# Side-chain swaps in a nanobody against an ASCH domain protein

The target is an ASCH domain-containing protein from Micrococcales: MSPDVAPDAAAPADLTAAARLWRAYLDASGDPDGPWTVDRFAVTAAYATEIAAWVRTRGKRTTCDLVTSYLAGRGHVPEVGDRWVLVDGDGAPVHVLRTTHVRVGVLDDGDEAFALAEGDGSYDAWRAAHLDYLGELCVGRGEVFDPAATPVVLETFEVLASAPEQEPVPGQETGPGRVG

The starting binder is a nanobody: QVQLVESGGGLVQAGDSLRLSCAASGRTDGIELMAWFRQAPGKEREFVAAIFWKNGSTYYADSVRGRFTISKDNAKNTVNLRMNSLKSEDTAIYYCAALVQDEDDDEDDGYMRIYWGQGTQVTVSS

Predicted starting complex, target first:
């Protein structure tokens, strides 16, 4: 982890809550118990919460991250069949997911269908957002992102279970300046 | 199911060149990408260079661009790292990694595994 100034980092995952969602999923589905992990889609709290919500609000079913993120920090590339609990920026579990397809390539290998399933709204919006996001990650690691050369993992997943939606309590302050 | 063996590390002086090799054996027909990482004492493992197996496209960390060259020999399932103009900052254990798509399973072609070598020491004296 860089010792420099970082944006507000996501909170540690609430592993007790994640285990409860995992158990609820097993009970409801009848699927066999087995290995599972916890992960999130982004490093900052606000972005992690926003992107996690896209699974419900925008039908997000794909994700893309740097190969070097997996090798340097996580030690493991997603495999088909992996089950995991997605957490938001507060560390709260939101979905149980299963990886259904994995490909190593470059950003420019993402086709329009993949891009639309990321939830950004269009291929162009998807590409622009990922140039910005992955570019910033690369700068922080002494790399230069090249959409035609930098290795990425292109992952597709399905939703096995969801936590109940949480809505703000009317009149409760939730922090500065959220205007819908 | 894939074994990676690095070789070529050693003690050299600043400004020297060195060539590392990583030989892959076992079930290697699914190799998608091979890479070099390094880890200096007290630091996290960091990316050095990668090469896509099919088309030979390469990608480098900024700190080594222009000095290091990654290349492959498909007939020998070997990836090489030629390191020129070595600096004391390049002192590290260098690890080979392979991302391999396992097509033996009936599941599909999306099954991916990471393999690591044991590492080879490179020491650059000032």
């Amino acid at each position: 982890m860089s010792p420099d100034v970082a944006p507000d980092a996501a909170a540690p995952a609430d592993l007790t809550a994640a285990a409860r969602l995992w158990r609820a999923y097993l009970d409801a589905s009848g699927d066999p118990d087995g290995p599972w992990t916890v992960d999130r889609f982004a490093v900052t709290a606000a972005y992690a919460t926003e992107i996690a919500a896209w699974v419900r609000t925008r039908g997000k079913r794909t994700t893309c991250d740097l190969v070097t993120s997996y090798l340097a920090g996580r030690g493991h590339v997603p495999e088909v069949g992996d089950r995991w609990v997605l957490v938001d920026g507060d560390g709260a579990p939101v979905h149980v997911l299963r990886t259904t397809h994995v490909r190593v390539g470059v950003l420019d290998d993402g086709d329009e269908a993949f891009a639309l399933a990321e939830g950004d709204g269009s291929y162009d919006a998807w590409r622009a957002a990922h140039l910005d996001y992955l570019g910033e990650l690369c700068v922080g690691r002494g790399e230069v992102f090249d959409p035609a050369a930098t290795p990425v993992v292109l992952e597709t997943f399905e939703v096995l279970a969801s936590a109940p939606e949480q809505e703000p309590v009317p009149g409760q302050e939730t922090g500065p300046g959220r205007v819908g | 199911q894939v074994q990676l063996v690095e070789s070529g590390g050693g003690l050299v002086q600043a400004g020297d060149s060195l060539r590392l090799s990583c030989a892959a054996s076992g079930r290697t027909d699914g190799i998608e990408l091979m890479a070099w990482f390094r880890q200096a004492p007290g630091k996290e493992r960091e990316f050095v260079a990668a090469i896509f197996w099919k088309n030979g496209s390469t990608y480098y960390a900024d700190s080594v661009r222009g000095r290091f060259t990654i290349s492959k020999d498909n007939a020998k399932n070997t990836v090489n790292l030629r390191m020129n103009s070595l600096k004391s900052e390049d002192t590290a254990i260098y690890y080979c990694a392979a991302l391999v798509q396992d097509e033996d399973d009936d599941e599909d072609d999306g099954y991916m595994r990471i393999y690591w070598g044991q590492g080879t020491q490179v020491t650059v004296s000032s």

The site includes helical target residues V67, T68, L71 and A72, a strand from H101 to G105, and loops bearing G75 to V80, V106, and much of G142 to P151. The nanobody meets it with its framework and its three variable loops, CDR1, CDR2 and CDR3. Numbering is sequential along each chain, with no antibody scheme.

All structures and binding effects here are computed rather than measured, so they may be mistaken. Each step modifies the running best, initially the starting binder.

## Step 1: M112N

Problem: The binder's M112, in CDR3, rests against target V77 and V104. Does M112N reduce the predicted hold on the target?

Solution: Yes, sharply. The variant cannot be placed reliably, probably because a polar amide suits these greasy valines poorly. The swap is dropped.

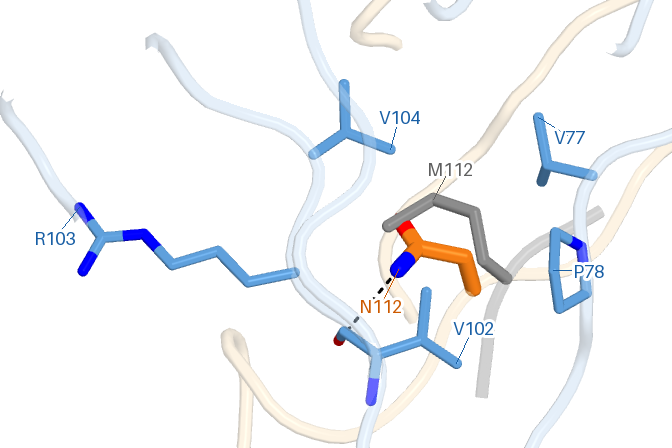
M112N near target V77, V102 and V104, with the old side chain gray, the new one orange and target residues blue. Each close-up shows one of several predicted models, with close polar atoms joined by dashes; the discussion ignores those that don't recur across predictions.

## Step 2: Y59F

Problem: Y59, in CDR2, hydrogen-bonds to target E143 and the V144 backbone while lying against E143, A149, T150 and P151. Label Y59F as a predicted gain, loss or neutral change in binding.

Solution: A large loss, and the swap is discarded. No dependable binding geometry emerges. Phenylalanine lacks only the hydroxyl, which suggests that its hydrogen bonds matter.

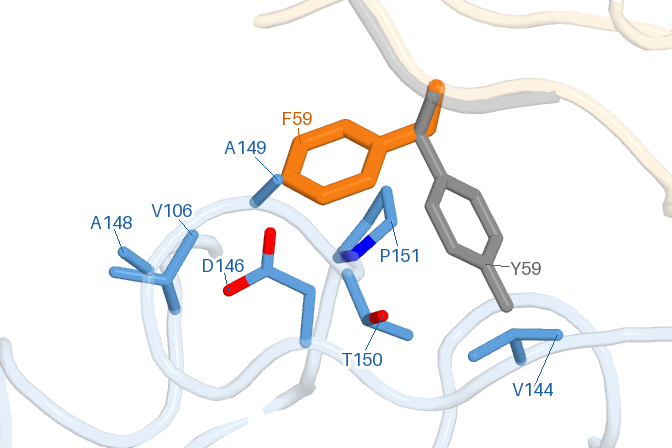
Y59F, overlaid on the earlier pose, near target V144, A149, T150 and P151.

## Step 3: Y111I

Problem: Y111, in CDR3, leans on target E79. Does Y111I weaken or strengthen the modelled association?

Solution: It weakens it greatly and is rejected. Isoleucine only grazes target V80. Elsewhere, binder F47 loses contact with target E143, and Y59 its bond to target V144. A branched, wholly nonpolar residue may fit badly beside this charged loop.

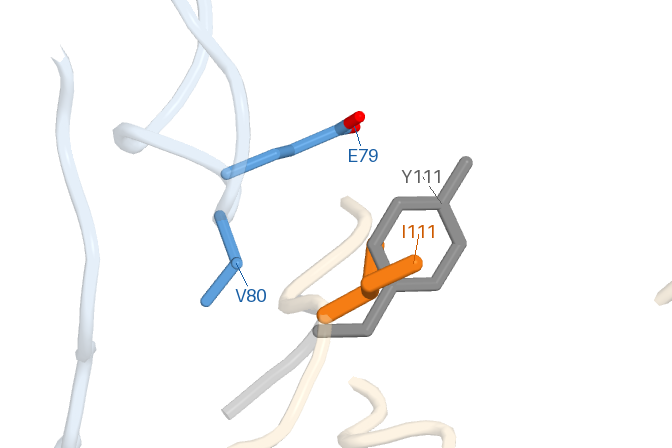
Y111I beside target E79 and V80.

## Step 4: Y59T

Problem: Y59T shortens the binder residue that bonds to target E143 and V144, but retains a hydroxyl. Is the predicted hold reduced?

Solution: Yes, severely, so tyrosine stays. The binder's placement becomes uncertain. Threonine probably cannot reach the same partners or replace the ring's packing.

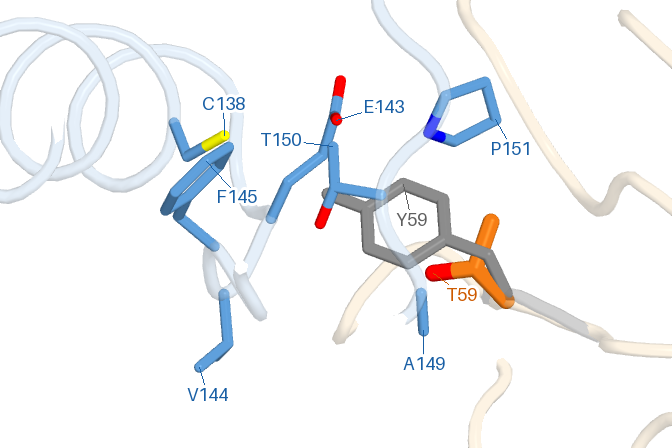
Y59T, overlaid on the earlier pose, near target E143, V144 and P151.

## Step 5: L33F + G110P

Problem: L33, in CDR1, contacts target P151, while G110, in CDR3, brushes target V80. Is L33F + G110P a gain, a loss or neutral for computed binding?

Solution: A heavy loss, and neither swap is kept. No clear docking arrangement results. The ring might crowd the interface or proline might strain the loop, but their effects cannot be separated.

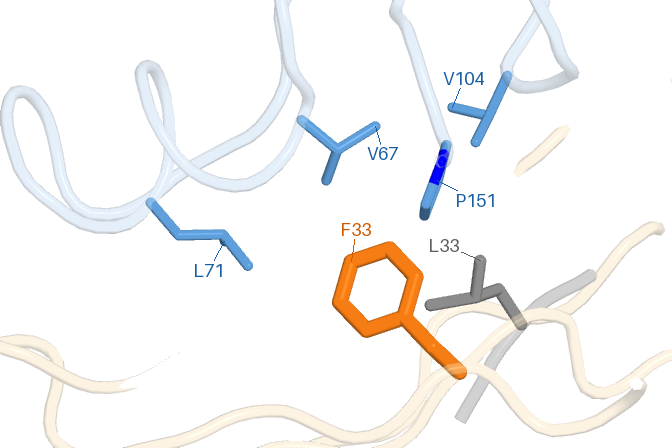
L33F near target V67, L71, V104 and P151.

## Step 6: F52L + I114Y

Problem: F52, in CDR2, covers target G105, V106 and P151, and I114, in CDR3, touches target L71 and V77. Does F52L + I114Y strengthen or weaken the predicted association?

Solution: It weakens it markedly, and the pair is dropped. The complex is too uncertain to interpret. Losing a flat ring at 52, adding bulk at 114, or both could be responsible.

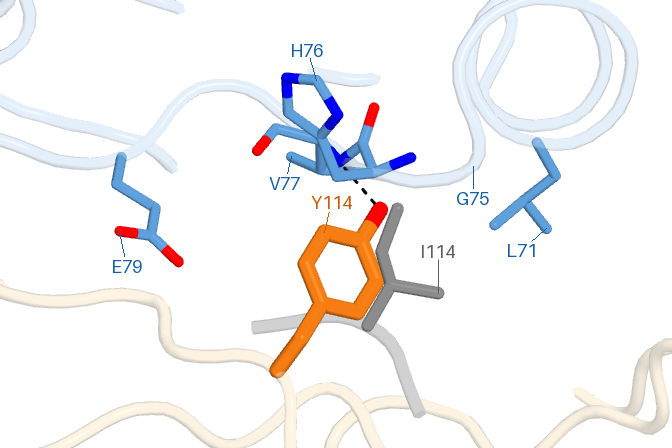
I114Y near target L71, G75, H76 and V77.

## Step 7: F52G + D108N

Problem: F52G removes the binder's ring from target G105, V106 and P151, while D108N neutralizes a CDR3 residue with no lasting target contact. Does the expected grip loosen?

Solution: Yes, greatly, so neither carries forward. The variant finds no convincing placement. Lost ring packing is a plausible cause, though neither swap is tested alone.

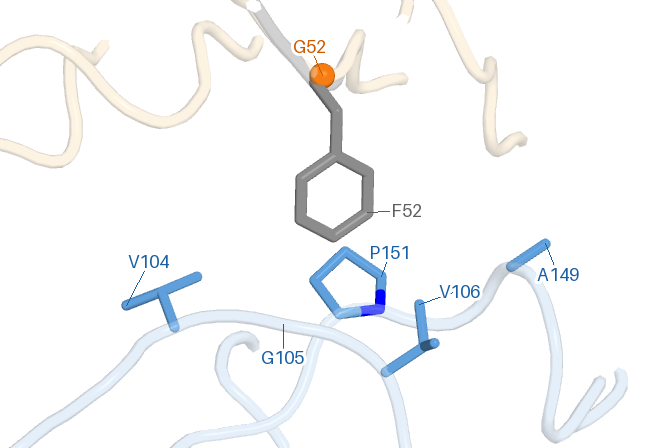
F52G, overlaid on the earlier pose, near target G105, V106 and P151.

## Step 8: D108E + G110S

Problem: Binder D108 has no regular partner on the target, and G110 only skims target V80. Classify D108E + G110S as a predicted gain, loss or neutral change.

Solution: Neutral, and the running best stands. E108 remains unengaged, while S110 brushes target V80, H101 and V102, apparently too lightly to matter.

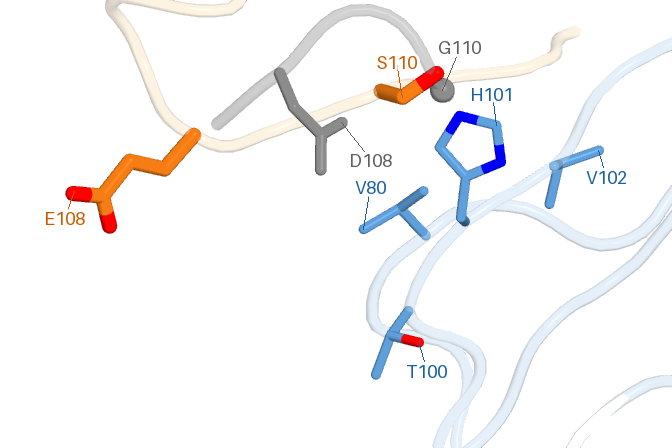
D108E + G110S with target V80, H101 and V102.

## Step 9: N55S

Problem: N55, in CDR2, makes no persistent contact with the target. Does N55S weaken or strengthen the computed association?

Solution: It does neither and is not adopted here. Serine is equally unengaged, which probably explains the result.

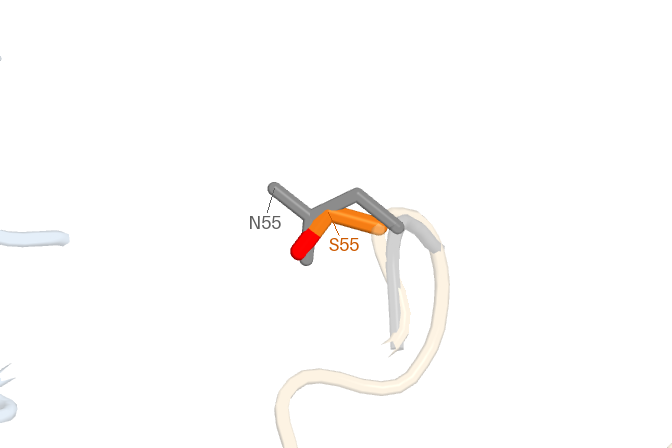
N55S, with no target residue close enough to draw.

## Step 10: Y59R + R113N

Problem: Binder Y59 bonds to target E143 and V144, while R113, in CDR3, just reaches target E79. Does Y59R + R113N reduce the modelled hold?

Solution: Yes, drastically, and both swaps are discarded. No reliable complex emerges. Arginine may fit the tyrosine's site poorly, and removing a positive charge near E79 could also contribute.

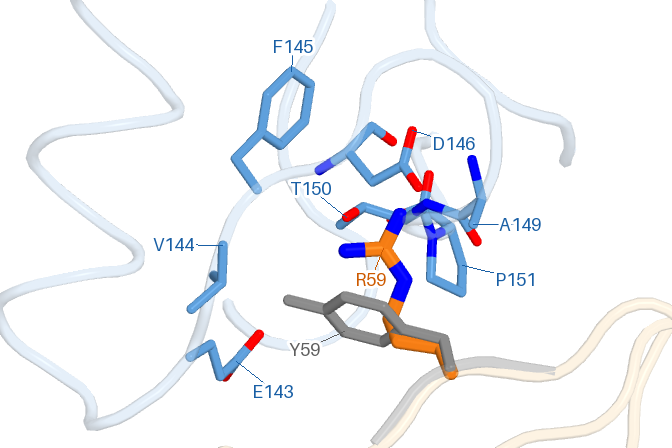
Y59R, overlaid on the earlier pose, near target E143, V144 and P151.

## Step 11: F52N + Y59W

Problem: Binder F52 and Y59 both press on target P151, alongside their other contacts. Label F52N + Y59W as a gain, loss or neutral change in predicted binding.

Solution: A large loss, leaving the running best unchanged. The binding geometry is unresolved. Asparagine may be too polar for the patch, or tryptophan unable to reproduce tyrosine's hydrogen bonds, or both.

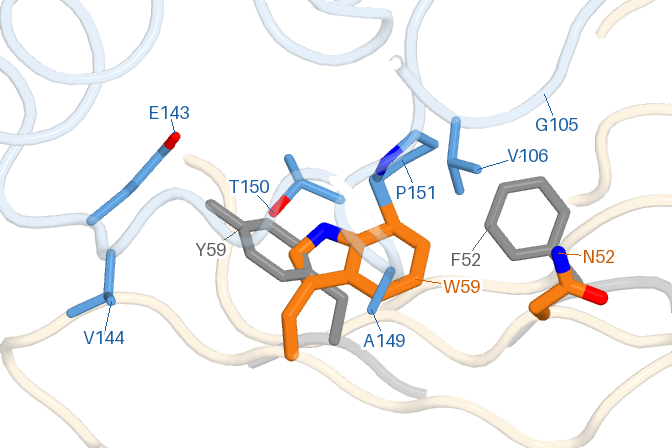
F52N + Y59W near target V106, E143, V144 and P151.

## Step 12: N55S + M112L

Problem: Binder N55 lacks a steady partner, while M112 lies on target V77 and V104. Does N55S + M112L weaken or strengthen the predicted association?

Solution: It strengthens it, and the pair enters the running best. L112 keeps both valines and adds target V102, while S55 stays unengaged. Since N55S alone is neutral, leucine probably supplies the gain by fitting the valine cluster better.

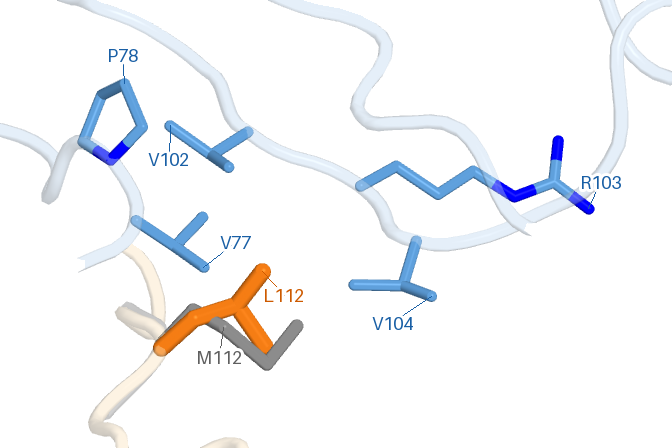
M112L near target V77, V102 and V104.

## Step 13: I114R

Problem: Binder I114 now contacts target L71, H76 and V77. Does I114R reduce the expected hold?

Solution: Yes, by a wide margin, and it is rejected. Arginine still touches L71 and V77 and adds hydrogen bonds to the backbone of target Y70 and G75. These may not repay the cost of placing a long, charged side chain against a nonpolar surface.

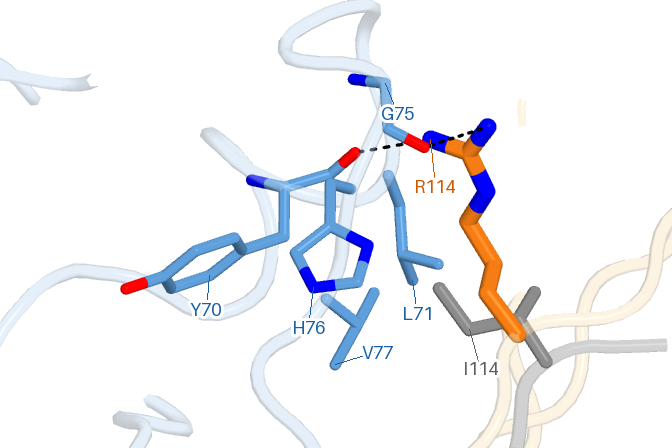
I114R near target Y70, L71, G75 and V77.

## Step 14: Y111R

Problem: Binder Y111 still rests on target E79. Is Y111R a gain, a loss or neutral for modelled binding?

Solution: Neutral, so it is not kept. Arginine grazes target V80 and forms no salt bridge with E79. Given the isoleucine result, this position may tolerate polar groups more readily.

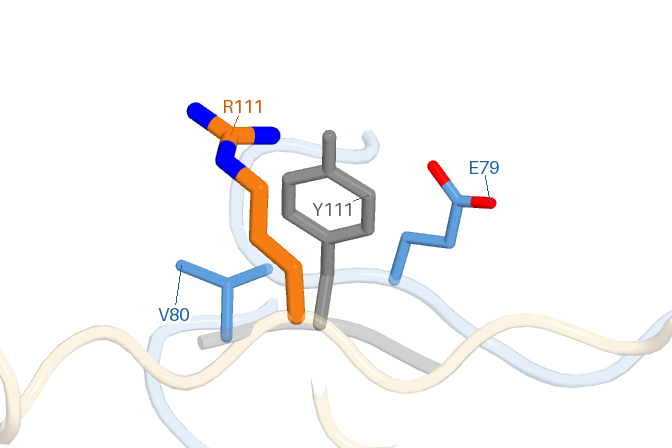
Y111R beside target E79 and V80.

## Step 15: Y111D

Problem: Y111D replaces the binder's ring against target E79 with a short acidic side chain. Does the predicted association weaken or strengthen?

Solution: It strengthens, and Y111D joins the running best. Aspartate hydrogen-bonds to the backbone of target V80, which plausibly outweighs repulsion from E79. Elsewhere, binder E32 gains contact with target V104 and binder D62 with target E143, while I114 loses target V77.

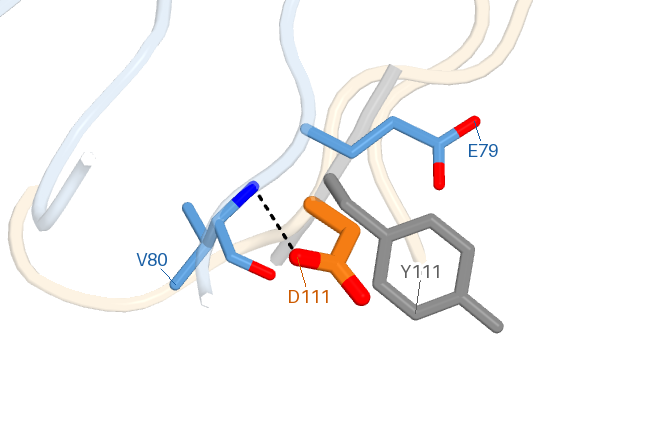
Y111D beside target E79 and V80.

## Step 16: I114A

Problem: Binder I114 now sits against target L71. Does trimming it with I114A reduce the computed hold?

Solution: No, the predicted hold becomes firmer, and the swap carries forward. Alanine lightly touches target L71, G75, H76 and V77. These contacts do not explain the gain, though a smaller residue may let its neighbors settle better.

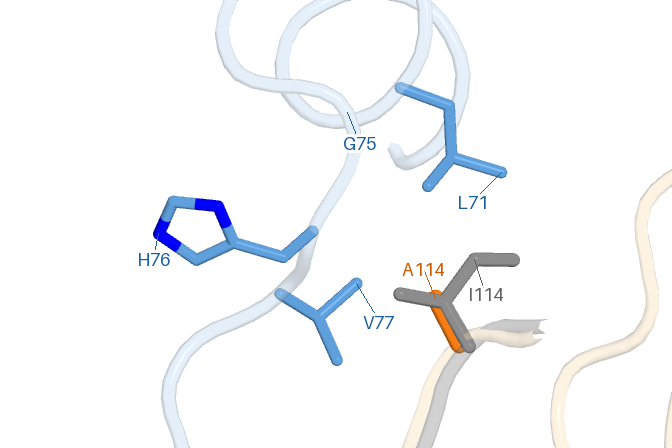
I114A near target L71, G75, H76 and V77.

## Step 17: Y59R

Problem: Binder Y59 retains its bonds to target E143 and V144 and its packing along A149 to P151. Label Y59R alone as a predicted gain, loss or neutral change.

Solution: A large loss, so tyrosine remains. The variant has no trustworthy placement. A charge complementary to E143 apparently cannot replace a rigid ring tipped with a hydroxyl.

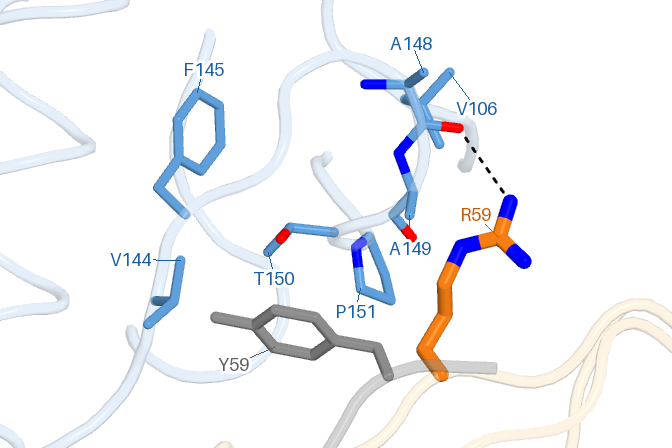
Y59R near target V144, A149, T150 and P151.

## Step 18: L112A

Problem: Binder L112 nestles against target V77, V102, R103 and V104. Does L112A weaken or strengthen the modelled association?

Solution: It does neither, and leucine stays. Alanine skims target V77, P78, E79, V102 and V104, while binder Q101 gains a hydrogen bond to the V104 backbone that may offset the lost packing. Nonpolar character seems to matter more here than size.

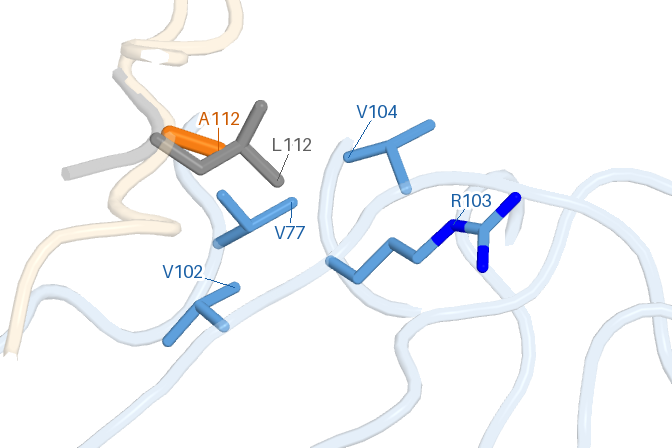
L112A near target V77, V102, R103 and V104.

## The overall best design

The best design carries N55S + Y111D + M112L + I114A. It is predicted to bind far better than the starting binder, and its interface is modelled with confidence.

Its sequence is: QVQLVESGGGLVQAGDSLRLSCAASGRTDGIELMAWFRQAPGKEREFVAAIFWKSGSTYYADSVRGRFTISKDNAKNTVNLRMNSLKSEDTAIYYCAALVQDEDDDEDDGDLRAYWGQGTQVTVSS

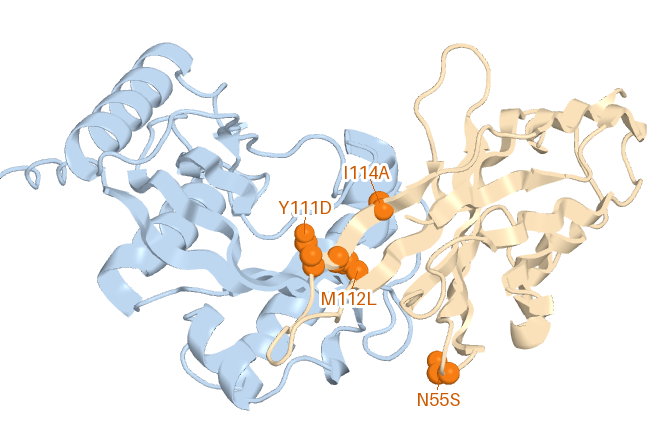
The final complex, with the target pale blue, the binder pale orange and side chains that differ from the start as orange spheres.

## What this target wants from a binder

The predictions favor tyrosine at binder position 59, with its ring against target A149 to P151 and hydrogen bonds to E143 and V144. Binder L33 and F52 also meet P151 and seem worth keeping, although they are changed only in paired swaps. Binder F37, F47, L99 and W116 cover the target helix around T68 and L71, but remain untested.

In CDR3, the predictions favor aspartate at 111 to bond with the target V80 backbone, a nonpolar residue such as leucine at 112 for the valine cluster, and a small alanine at 114. In the final model, binder R113 also forms a salt bridge with target E79. Mild swaps at binder positions 55, 108 and 110 make little predicted difference.

The predictions argue against replacing Y59, and against isoleucine at 111, asparagine at 112 or arginine at 114. Placing a positive charge near target E79 or E143 is not by itself enough to improve predicted binding.